# Interface substitutions in a minibinder against a DUF177 domain-containing protein

The target is a DUF177 domain-containing protein from an Actinomycetes bacterium.

Target sequence: MSLTIPVKELIQNPGTMKELTLSHELEYPLGTEIIAVPKGRELSLAVRLESVHEGILVTVSGDALADSECSRCLEPMQEDVEIELQELFHYRPEQEDDFVIVQDRVDLEQALIDAVVPNLPLKPLCSEDCPGLCADCGERTDVGTHNHEKPIDPRFGALRDFGS

Starting binder sequence: RRRRRRRRRIRRIRRRFRRLFYQLMQKPQPRLSQLLRQFRKQGDYKAYQEYQRILDIIYYFQNFYKAFERWFRRELSR

Modelled complex:
């Protein structure tokens, strides 16, 4: 949408390349209701554009800071998510889902969505060893007193001896 | 020339894989998380813990995605 790069000079000069850094403020969140790079967050993207025979080859790298919740304890958290993509923007597309140069510009919006959203953690965790929530009280398992584990019924053990 | 055609094919496969993974895994994930929050709100912490095992299975697919991404990067550098 607002992430288009003019490439007329590259079109006019086959075999050349251009590198640039984009600072782009998101106009909508990238992600899901659970984990997303939120609206208004700036992305710093390293972009390389190469003029090849079939079109413009675009390489993008960077990092995005996503907001999420821990999947076990539900504490809010942030995670860096790697952005890495390489896509050929065709002069003449060969297949329906090929990216296309339009009006001497490449639009990176869909390529960025493709690189970011599927790469988001499906199970964000505040730590690898997050204990989660207690089944009886709903507090973190490692906080407070957790003396409500249900012990083995002593009568069951004694009855086993009498019944056998 | 042969390397360029091969890389073009790999880039298409990677894009299609990413889109498929989004549809199958990322798009439905919020519904599972909503259910977990509902269990917590209702005080049904045993159900909350049982559904955490479902999230562990889903996490397995995250490792699968990462393995494919490593493969794609390796193939594009050849």
């Amino acid at each position: 949408m607002s992430l288009t790069i003019p490439v007329k000079e590259l079109i006019q000069n086959p075999g050349t390349m251009k590198e640039l850094t984009l600072s782009h403020e998101l106009e909508y969140p990238l992600g899901t209701e659970i984990i997303a790079v939120p609206k208004g967050r700036e992305l710093s993207l390293a972009v390389r554009l190469e003029s090849v025979h079939e079109g413009i080859l675009v390489t993008v790298s960077g990092d995005a800071l996503a907001d999420s919740e821990c999947s076990r304890c539900l504490e809010p958290m942030q995670e860096d998510v790697e952005i890495e993509l390489q896509e050929l923007f065709h002069y003449r597309p060969e297949q329906e889902d090929d990216f296309v140069i339009v009006q001497d510009r490449v639009d990176l919006e869909q390529a960025l969505i493709d690189a970011v959203v599927p790469n988001l953690p499906l199970k964000p965790l505040c730590s690898e060893d997050c204990p989660g929530l207690c089944a009886d009280c709903g507090e973190r398992t490692d906080v407070g007193t957790h003396n409500h584990e249900k012990p083995i019924d002593p009568r069951f053990g004694a009855l086993r001896d009498f019944g056998s | 020339r042969r390397r360029r055609r091969r890389r073009r094919r790999i880039r298409r496969i990677r894009r299609r894989f990413r889109r498929l993974f989004y549809q199958l895994m990322q798009k439905p994930q919020p519904r599972l998380s909503q259910l977990l929050r509902q269990f917590r709100k209702q005080g049904d912490y045993k159900a909350y813990q049982e559904y955490q095992r479902i999230l562990d299975i889903i996490y397995y697919f995250q490792n699968f995605y990462k393995a494919f991404e490593r493969w794609f990067r390796r193939e594009l550098s050849r």

All structures and all statements about binding come from prediction, not from measurement.

## Contacts along the two binder helices

The first trial tests Pro30Arg, Arg31Lys and Glu69Gln, and predicted binding rises. In the binder's first helix, Pro30 rests against target Thr32 and Ile34, whereas Arg30 forms a salt bridge with target Glu33. Position 31 makes no stable contact with either side chain. In the second helix, Gln69 removes a negative charge that lay close to target Glu84. A better match to the acidic surface probably explains the gain, although no single substitution can be credited. All three are carried forward.

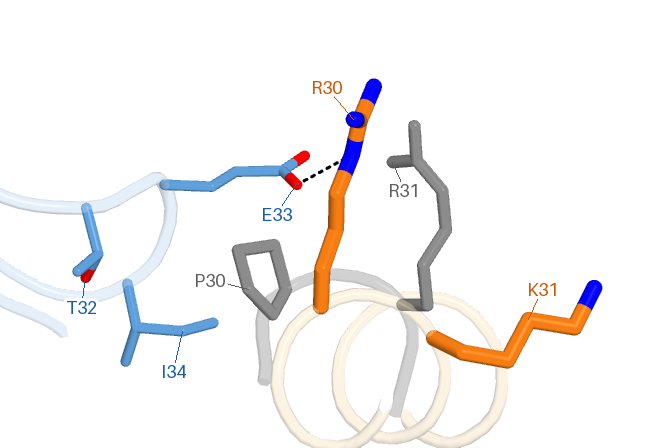
Pro30Arg and Arg31Lys beside target Thr32, Glu33 and Ile34, with old side chains in gray, new ones in orange and target residues in blue. Throughout, dashed lines are the polar contacts of just the one model drawn; a bond that most other predictions lack is treated as absent in the text.

Introduced into the best design so far, Arg16Gln, Gln52Asp and Arg73Trp severely impair predicted binding. Binder Asp52 gains salt bridges with target Arg72 and Lys123. However, binder Gln16 offers target Asp97 a hydrogen bond in place of a salt bridge, and Trp73 gives up the pairing with target Glu84 without finding another partner. The loss of the arginines may outweigh the new pairings.

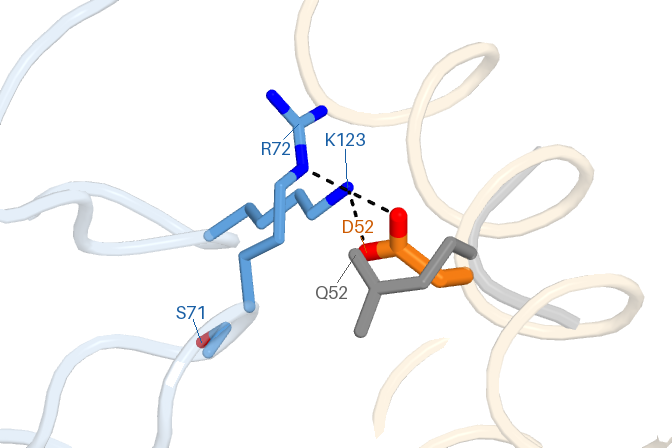
Gln52Asp with target Ser71, Arg72 and Lys123.

## The surface around target Pro118 and Leu122

The variant carrying Tyr22Phe, Asp56Trp and Tyr65Ser is predicted to bind far worse and is discarded. Beforehand, both binder tyrosines lie against target Pro118, and binder Asp56 pairs with target Arg72 and Lys123. Tryptophan cannot supply that charge, and serine covers much less surface than tyrosine. The variant cannot be placed reliably on the target, so these explanations rest on the old contacts alone.

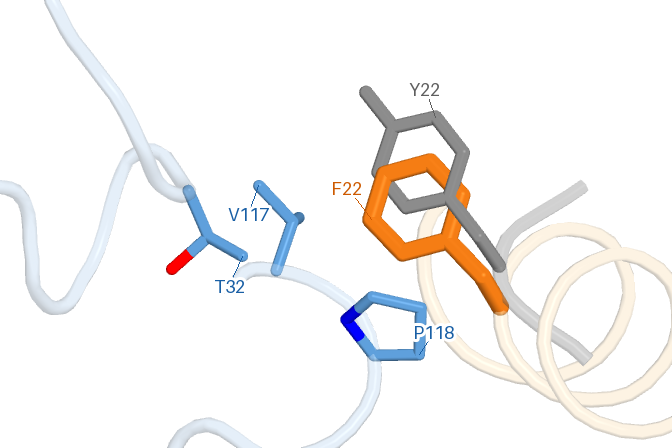
Tyr22Phe near target Thr32, Val117 and Pro118.

The effect of Arg14Leu with Gln29Met is to reduce predicted binding. Binder Met29 preserves the packing against target Ile34 and Leu122, but lacks the amide with which glutamine bonds to the Leu122 backbone. Binder Leu14 likewise loses a hydrogen bond to the backbone of target Gln86. Nonpolar side chains thus appear to leave polar groups of the target backbone without partners.

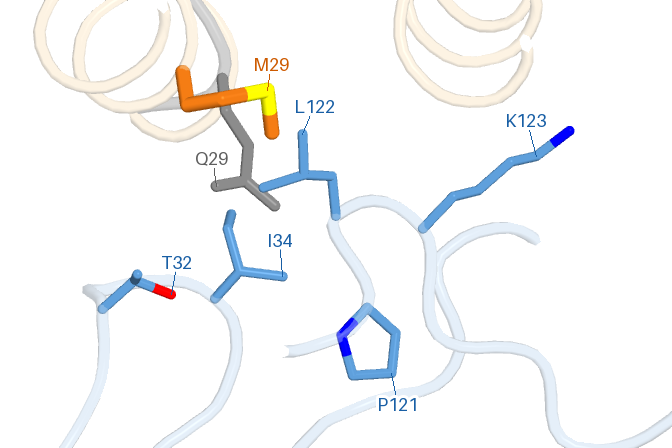
Gln29Met among target Thr32, Ile34 and Leu122.

Compared with the best design so far, Arg11Val, Arg18Trp and Gln62Trp produce much looser modelled binding. Binder Arg11 originally lies against target Leu57 and Gln86, Arg18 touches target Pro118, and Gln62 hydrogen-bonds to the backbone of target Leu120 and Leu122. No dependable arrangement emerges for the variant. Valine may be too short for its site, and a bulky indole is unlikely to reproduce the bonds of the glutamine.

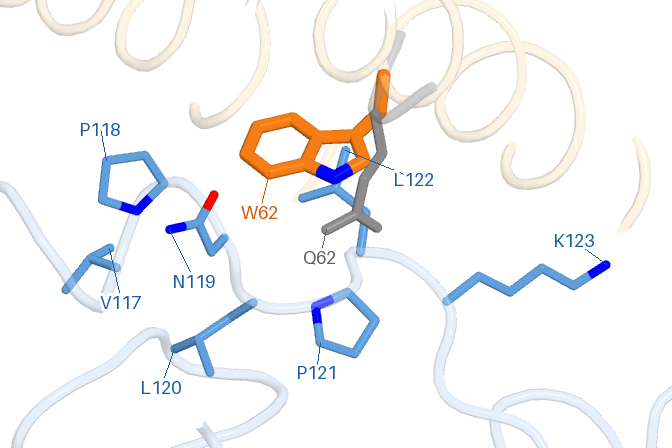
Gln62Trp beside the target segment from Val117 to Lys123.

## The acidic patch around target Asp97 and the neighbouring strands

The next trial tests Arg15His, Phe21Leu and Tyr22Trp, and computed binding drops steeply. In the best design so far, binder Arg15 forms salt bridges with target Glu87, Asp97 and Asp98, while Phe21 and Tyr22 cover target Leu122, Val117 and Pro118. Histidine, shorter and mostly uncharged, seems poorly suited to the acidic cluster. The new contacts are uncertain, however, and the altered aromatic residues may also contribute.

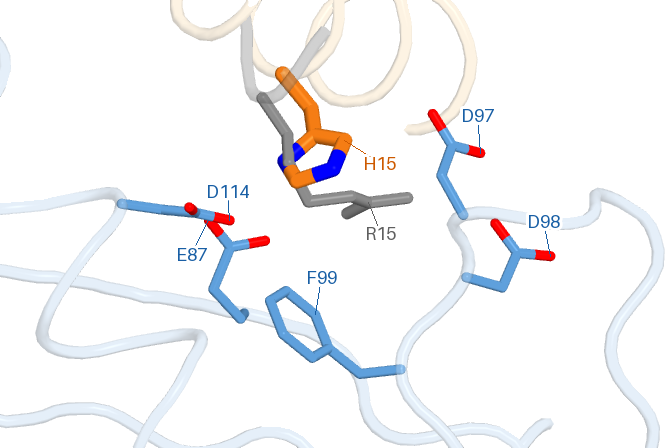
Arg15His with target Glu87, Asp97, Asp98 and Phe99.

Placed in the same design, Arg12Leu, Arg15Trp and Tyr22His greatly weaken predicted binding. Binder Arg12 normally pairs with target Glu94 and Asp98, so replacing it together with Arg15 strips much of the positive charge facing this loop. That loss is a plausible cause, although the variant has no trustworthy bound structure and the effect of binder His22 cannot be separated.

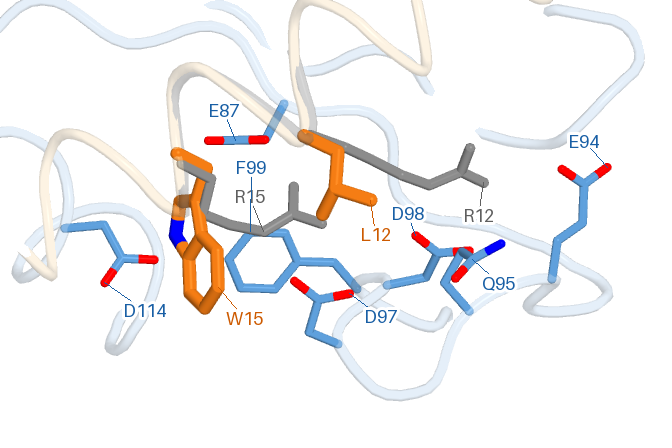
Arg15Trp and Arg12Leu, with the variant superposed on the earlier design's pose, near target Glu87, Glu94, Asp97 and Asp98.

The Arg12Trp, Arg15Lys and Leu55Phe variant is expected to bind far worse and is set aside. Binder Trp12 trades its salt bridges for hydrogen bonds to target Gln95 and the Glu96 backbone. Binder Lys15 still touches target Asp97 and Phe99 but makes none of the arginine's salt bridges, while Phe55 meets target Lys123 as leucine does. Charge alone may therefore be insufficient at position 15, where the broad guanidinium group of arginine can engage several carboxylates at once.

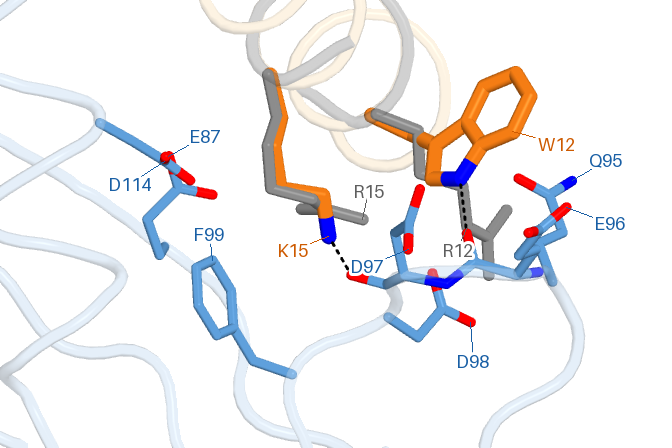
Arg15Lys and Arg12Trp beside target Glu87 and the stretch from Gln95 to Phe99.

What Arg11Trp, Met25Ile and Gln34Asn do together is lower predicted affinity sharply. Binder Trp11 stays against target Gln86 but loses Leu57, and the branched Ile25 only grazes target Leu122, against which methionine packs. Binder position 34 remains marginal to target Glu33. Binder Phe21 also shifts from target Leu122 to Pro118, which suggests that packing is disturbed along the first helix.

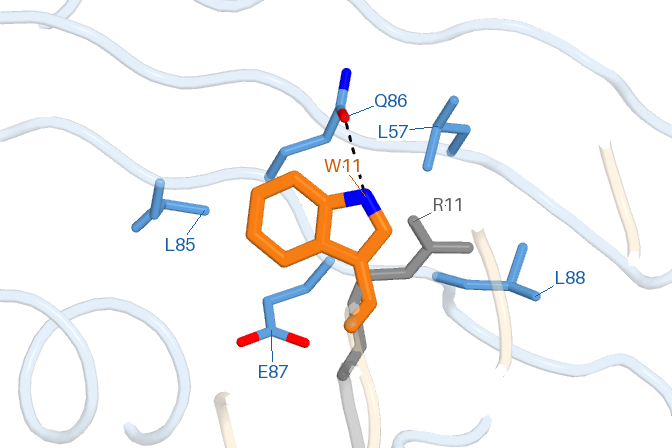
Arg11Trp with target Leu57, Gln86 and Leu88.

## The central target loop and its flanks

Relative to the best design so far, Arg12Ser, Gln62Tyr and Tyr65Lys give much weaker predicted binding. The original binder residues supply, respectively, salt bridges to the acidic loop, bonds to the backbone of target Leu120 and Leu122, and a ring against target Pro118 and Asn119. None of the replacements preserves the corresponding chemistry, which may be why no reliable complex is obtained.

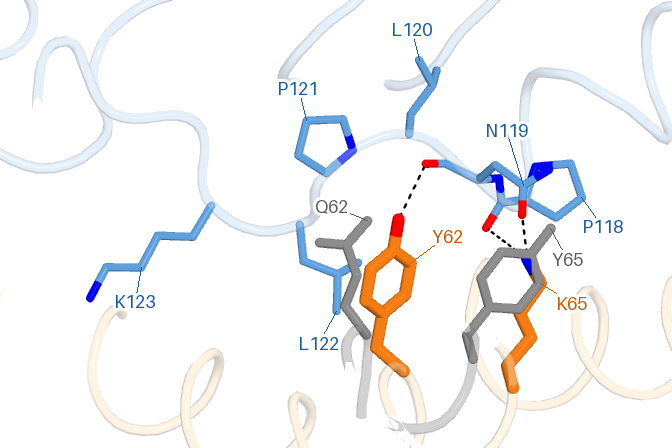
Gln62Tyr and Tyr65Lys along target Pro118 to Lys123.

With Arg16Val, Gln29Glu and Gln52Arg, modelled binding falls markedly. Valine cannot keep the salt bridge from binder position 16 to target Asp97. Charged glutamate at binder position 29 cannot donate a hydrogen bond to the backbone of target Leu122, and Arg52 replaces a glutamine bonded to the backbone of target Ser71. The placement of the variant is too uncertain to show which change matters most.

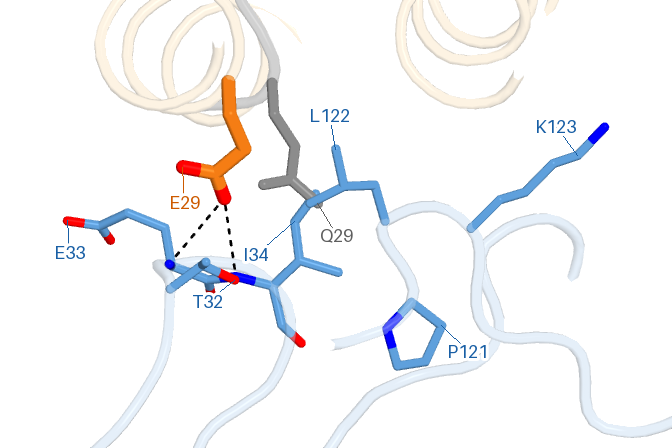
Gln29Glu near target Glu33, Ile34 and Leu122.

Substituted into the best design so far, Arg8Pro and Phe21Val strongly impair computed binding. Binder Arg8 pairs with target Glu54 and lies against Leu88, whereas proline holds no lasting contact and may also distort the helix. The smaller binder Val21 touches target Pro118 instead of Leu122. Either loss could account for the result.

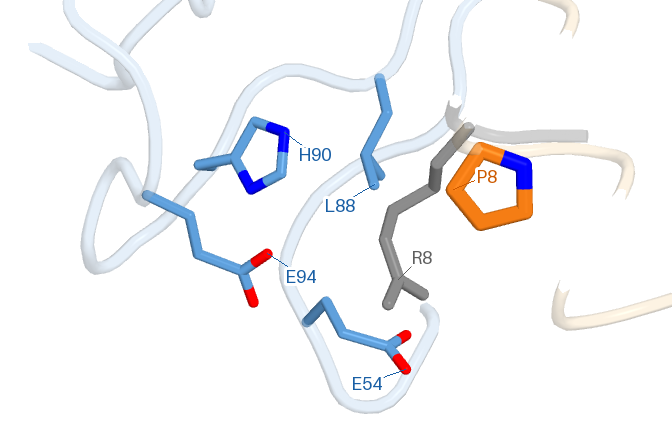
Arg8Pro with target Glu54, Leu88, His90 and Glu94.

The variant combining Arg11Glu and Tyr65Trp is predicted to bind far worse and is not retained. Glutamate replaces the binder arginine lying on target Leu57 and Gln86, bringing negative charge towards an already acidic region. Tryptophan enlarges the ring that meets target Pro118 and Asn119 and lacks the tyrosine hydroxyl. Repulsion and poor fit are both possible, but the new contacts cannot be established.

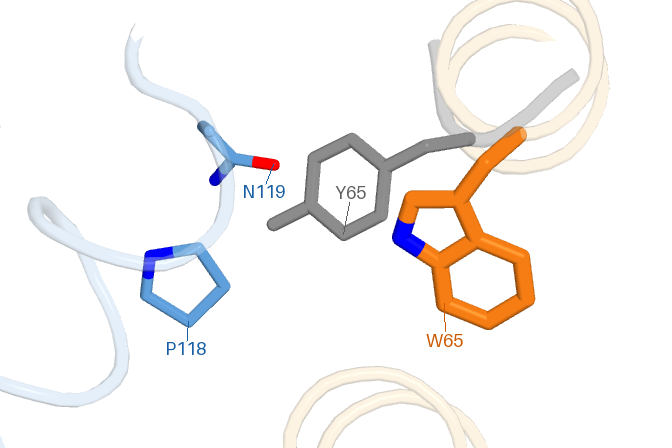
Tyr65Trp beside target Pro118 and Asn119.

The joint effect of Arg19Lys and Gln69Leu is a large reduction in predicted binding. Binder Lys19 keeps the salt bridge with target Asp114 but not the arginine's packing against it, and binder position 69 only brushes target Asn119 in either form. Binder Gln26 even gains hydrogen bonds to the target backbone. These contacts do not explain so large a decline.

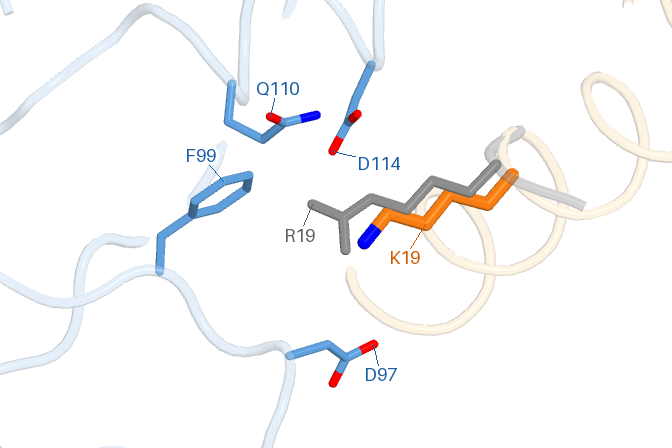
Arg19Lys with target Asp97, Phe99, Gln110 and Asp114.

## The loops around target Asp136 and Arg72

Against the best design so far, Tyr22Arg and Tyr45Leu produce tighter predicted binding. Binder Arg22 keeps contact with target Val117 but not Pro118, and Leu45 touches only Asp136 of the target stretch from Ala135 to Gly138 that tyrosine covers. Elsewhere, binder Phe21 gains target Pro118, Gln29 moves its hydrogen bond from target Leu122 to Thr32, and binder Arg30 and Arg37 lose salt bridges. The contacts give no clear reason for the gain, though added positive charge may suit the acidic target. Neither tyrosine appears essential, and both substitutions are carried forward.

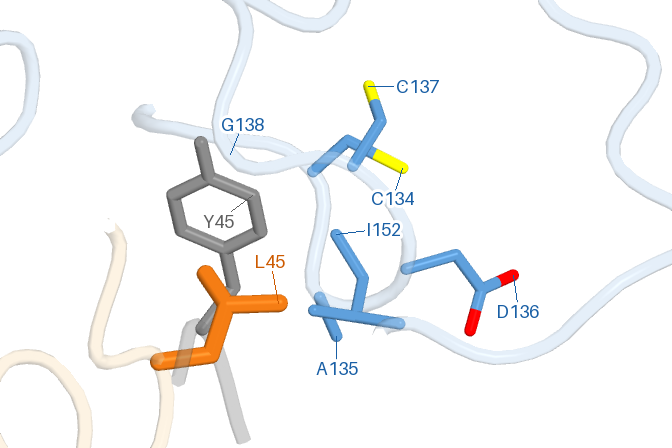
Tyr45Leu near target Ala135, Asp136, Cys137 and Gly138.

Gln38Arg, Asp44Ser and Gln52Arg are tested on this updated design, and predicted binding rises. Binder positions 38 and 44 have no persistent target contact before or after. Binder Arg52 gives up the hydrogen bond to the backbone of target Ser71 and lies against target Arg72 despite their like charges, while binder Arg14 regains a salt bridge with target Glu84. The local contacts hardly account for the improvement, but each substitution makes the binder more positive, so longer-range attraction is a reasonable inference. All three are kept. Since Gln52Arg also appears in an earlier, much poorer variant, that decline more probably reflects Arg16Val or Gln29Glu.

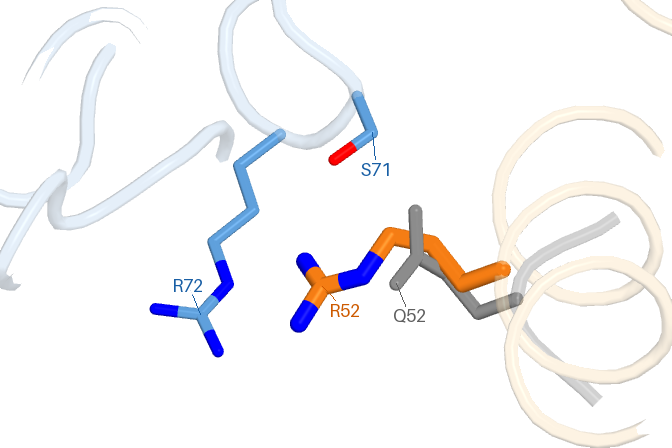
Gln52Arg beside target Ser71 and Arg72.

## The interface as a whole

The best design overall carries Pro30Arg, Arg31Lys, Glu69Gln, Tyr22Arg, Tyr45Leu, Gln38Arg, Asp44Ser and Gln52Arg. It is predicted to bind far better than the starting design, and its interface is modelled with confidence.

Final binder sequence: RRRRRRRRRIRRIRRRFRRLFRQLMQKPQRKLSQLLRRFRKQGSLKAYQEYRRILDIIYYFQNFYKAFQRWFRRELSR

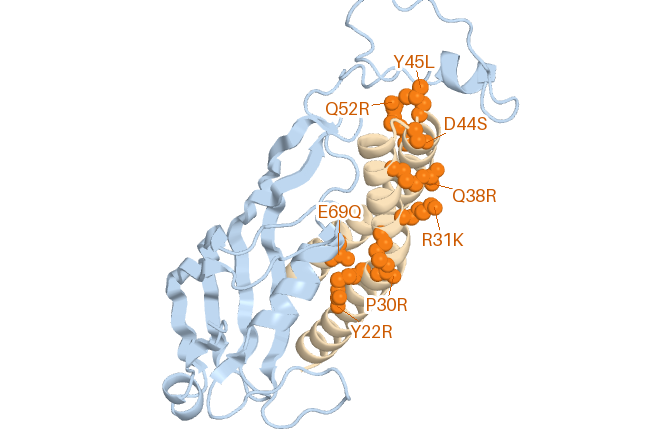
The final complex, with the target in pale blue, the binder in pale orange and side chains that differ from the start as orange spheres.

The predictions favor a binder whose first helix presents arginines to the target's acidic surface. Binder Arg8 pairs with target Glu54, Arg14 and Arg18 with target Glu84, and Arg19 with target Asp114. Binder Arg12, Arg15 and Arg16 engage the target loop from Glu94 to Asp98, while Arg11 lies along target Leu57 and Gln86.

Around target Pro118 and Leu122, they favor nonpolar packing combined with neutral hydrogen bonding. Binder Phe21 and Tyr65 cover the proline and Ile58 meets the leucine, while Gln62 bonds to the target backbone and Gln29 to target Thr32. Further along, binder Asp56 pairs with target Lys123, and binder Phe39 and Tyr48 rest on target Leu74 and Leu133.

Because every trial combines substitutions, preferences at single positions remain inferences. Taken together, the predictions argue against replacing the interface arginines, even with lysine, against removing the amides at binder positions 29 and 62, and against shrinking Phe21 or exchanging Tyr65. Every variant that introduces tryptophan is also predicted to bind far worse. The favored designs preserve these residues while adding positive charge, or removing negative charge, around them.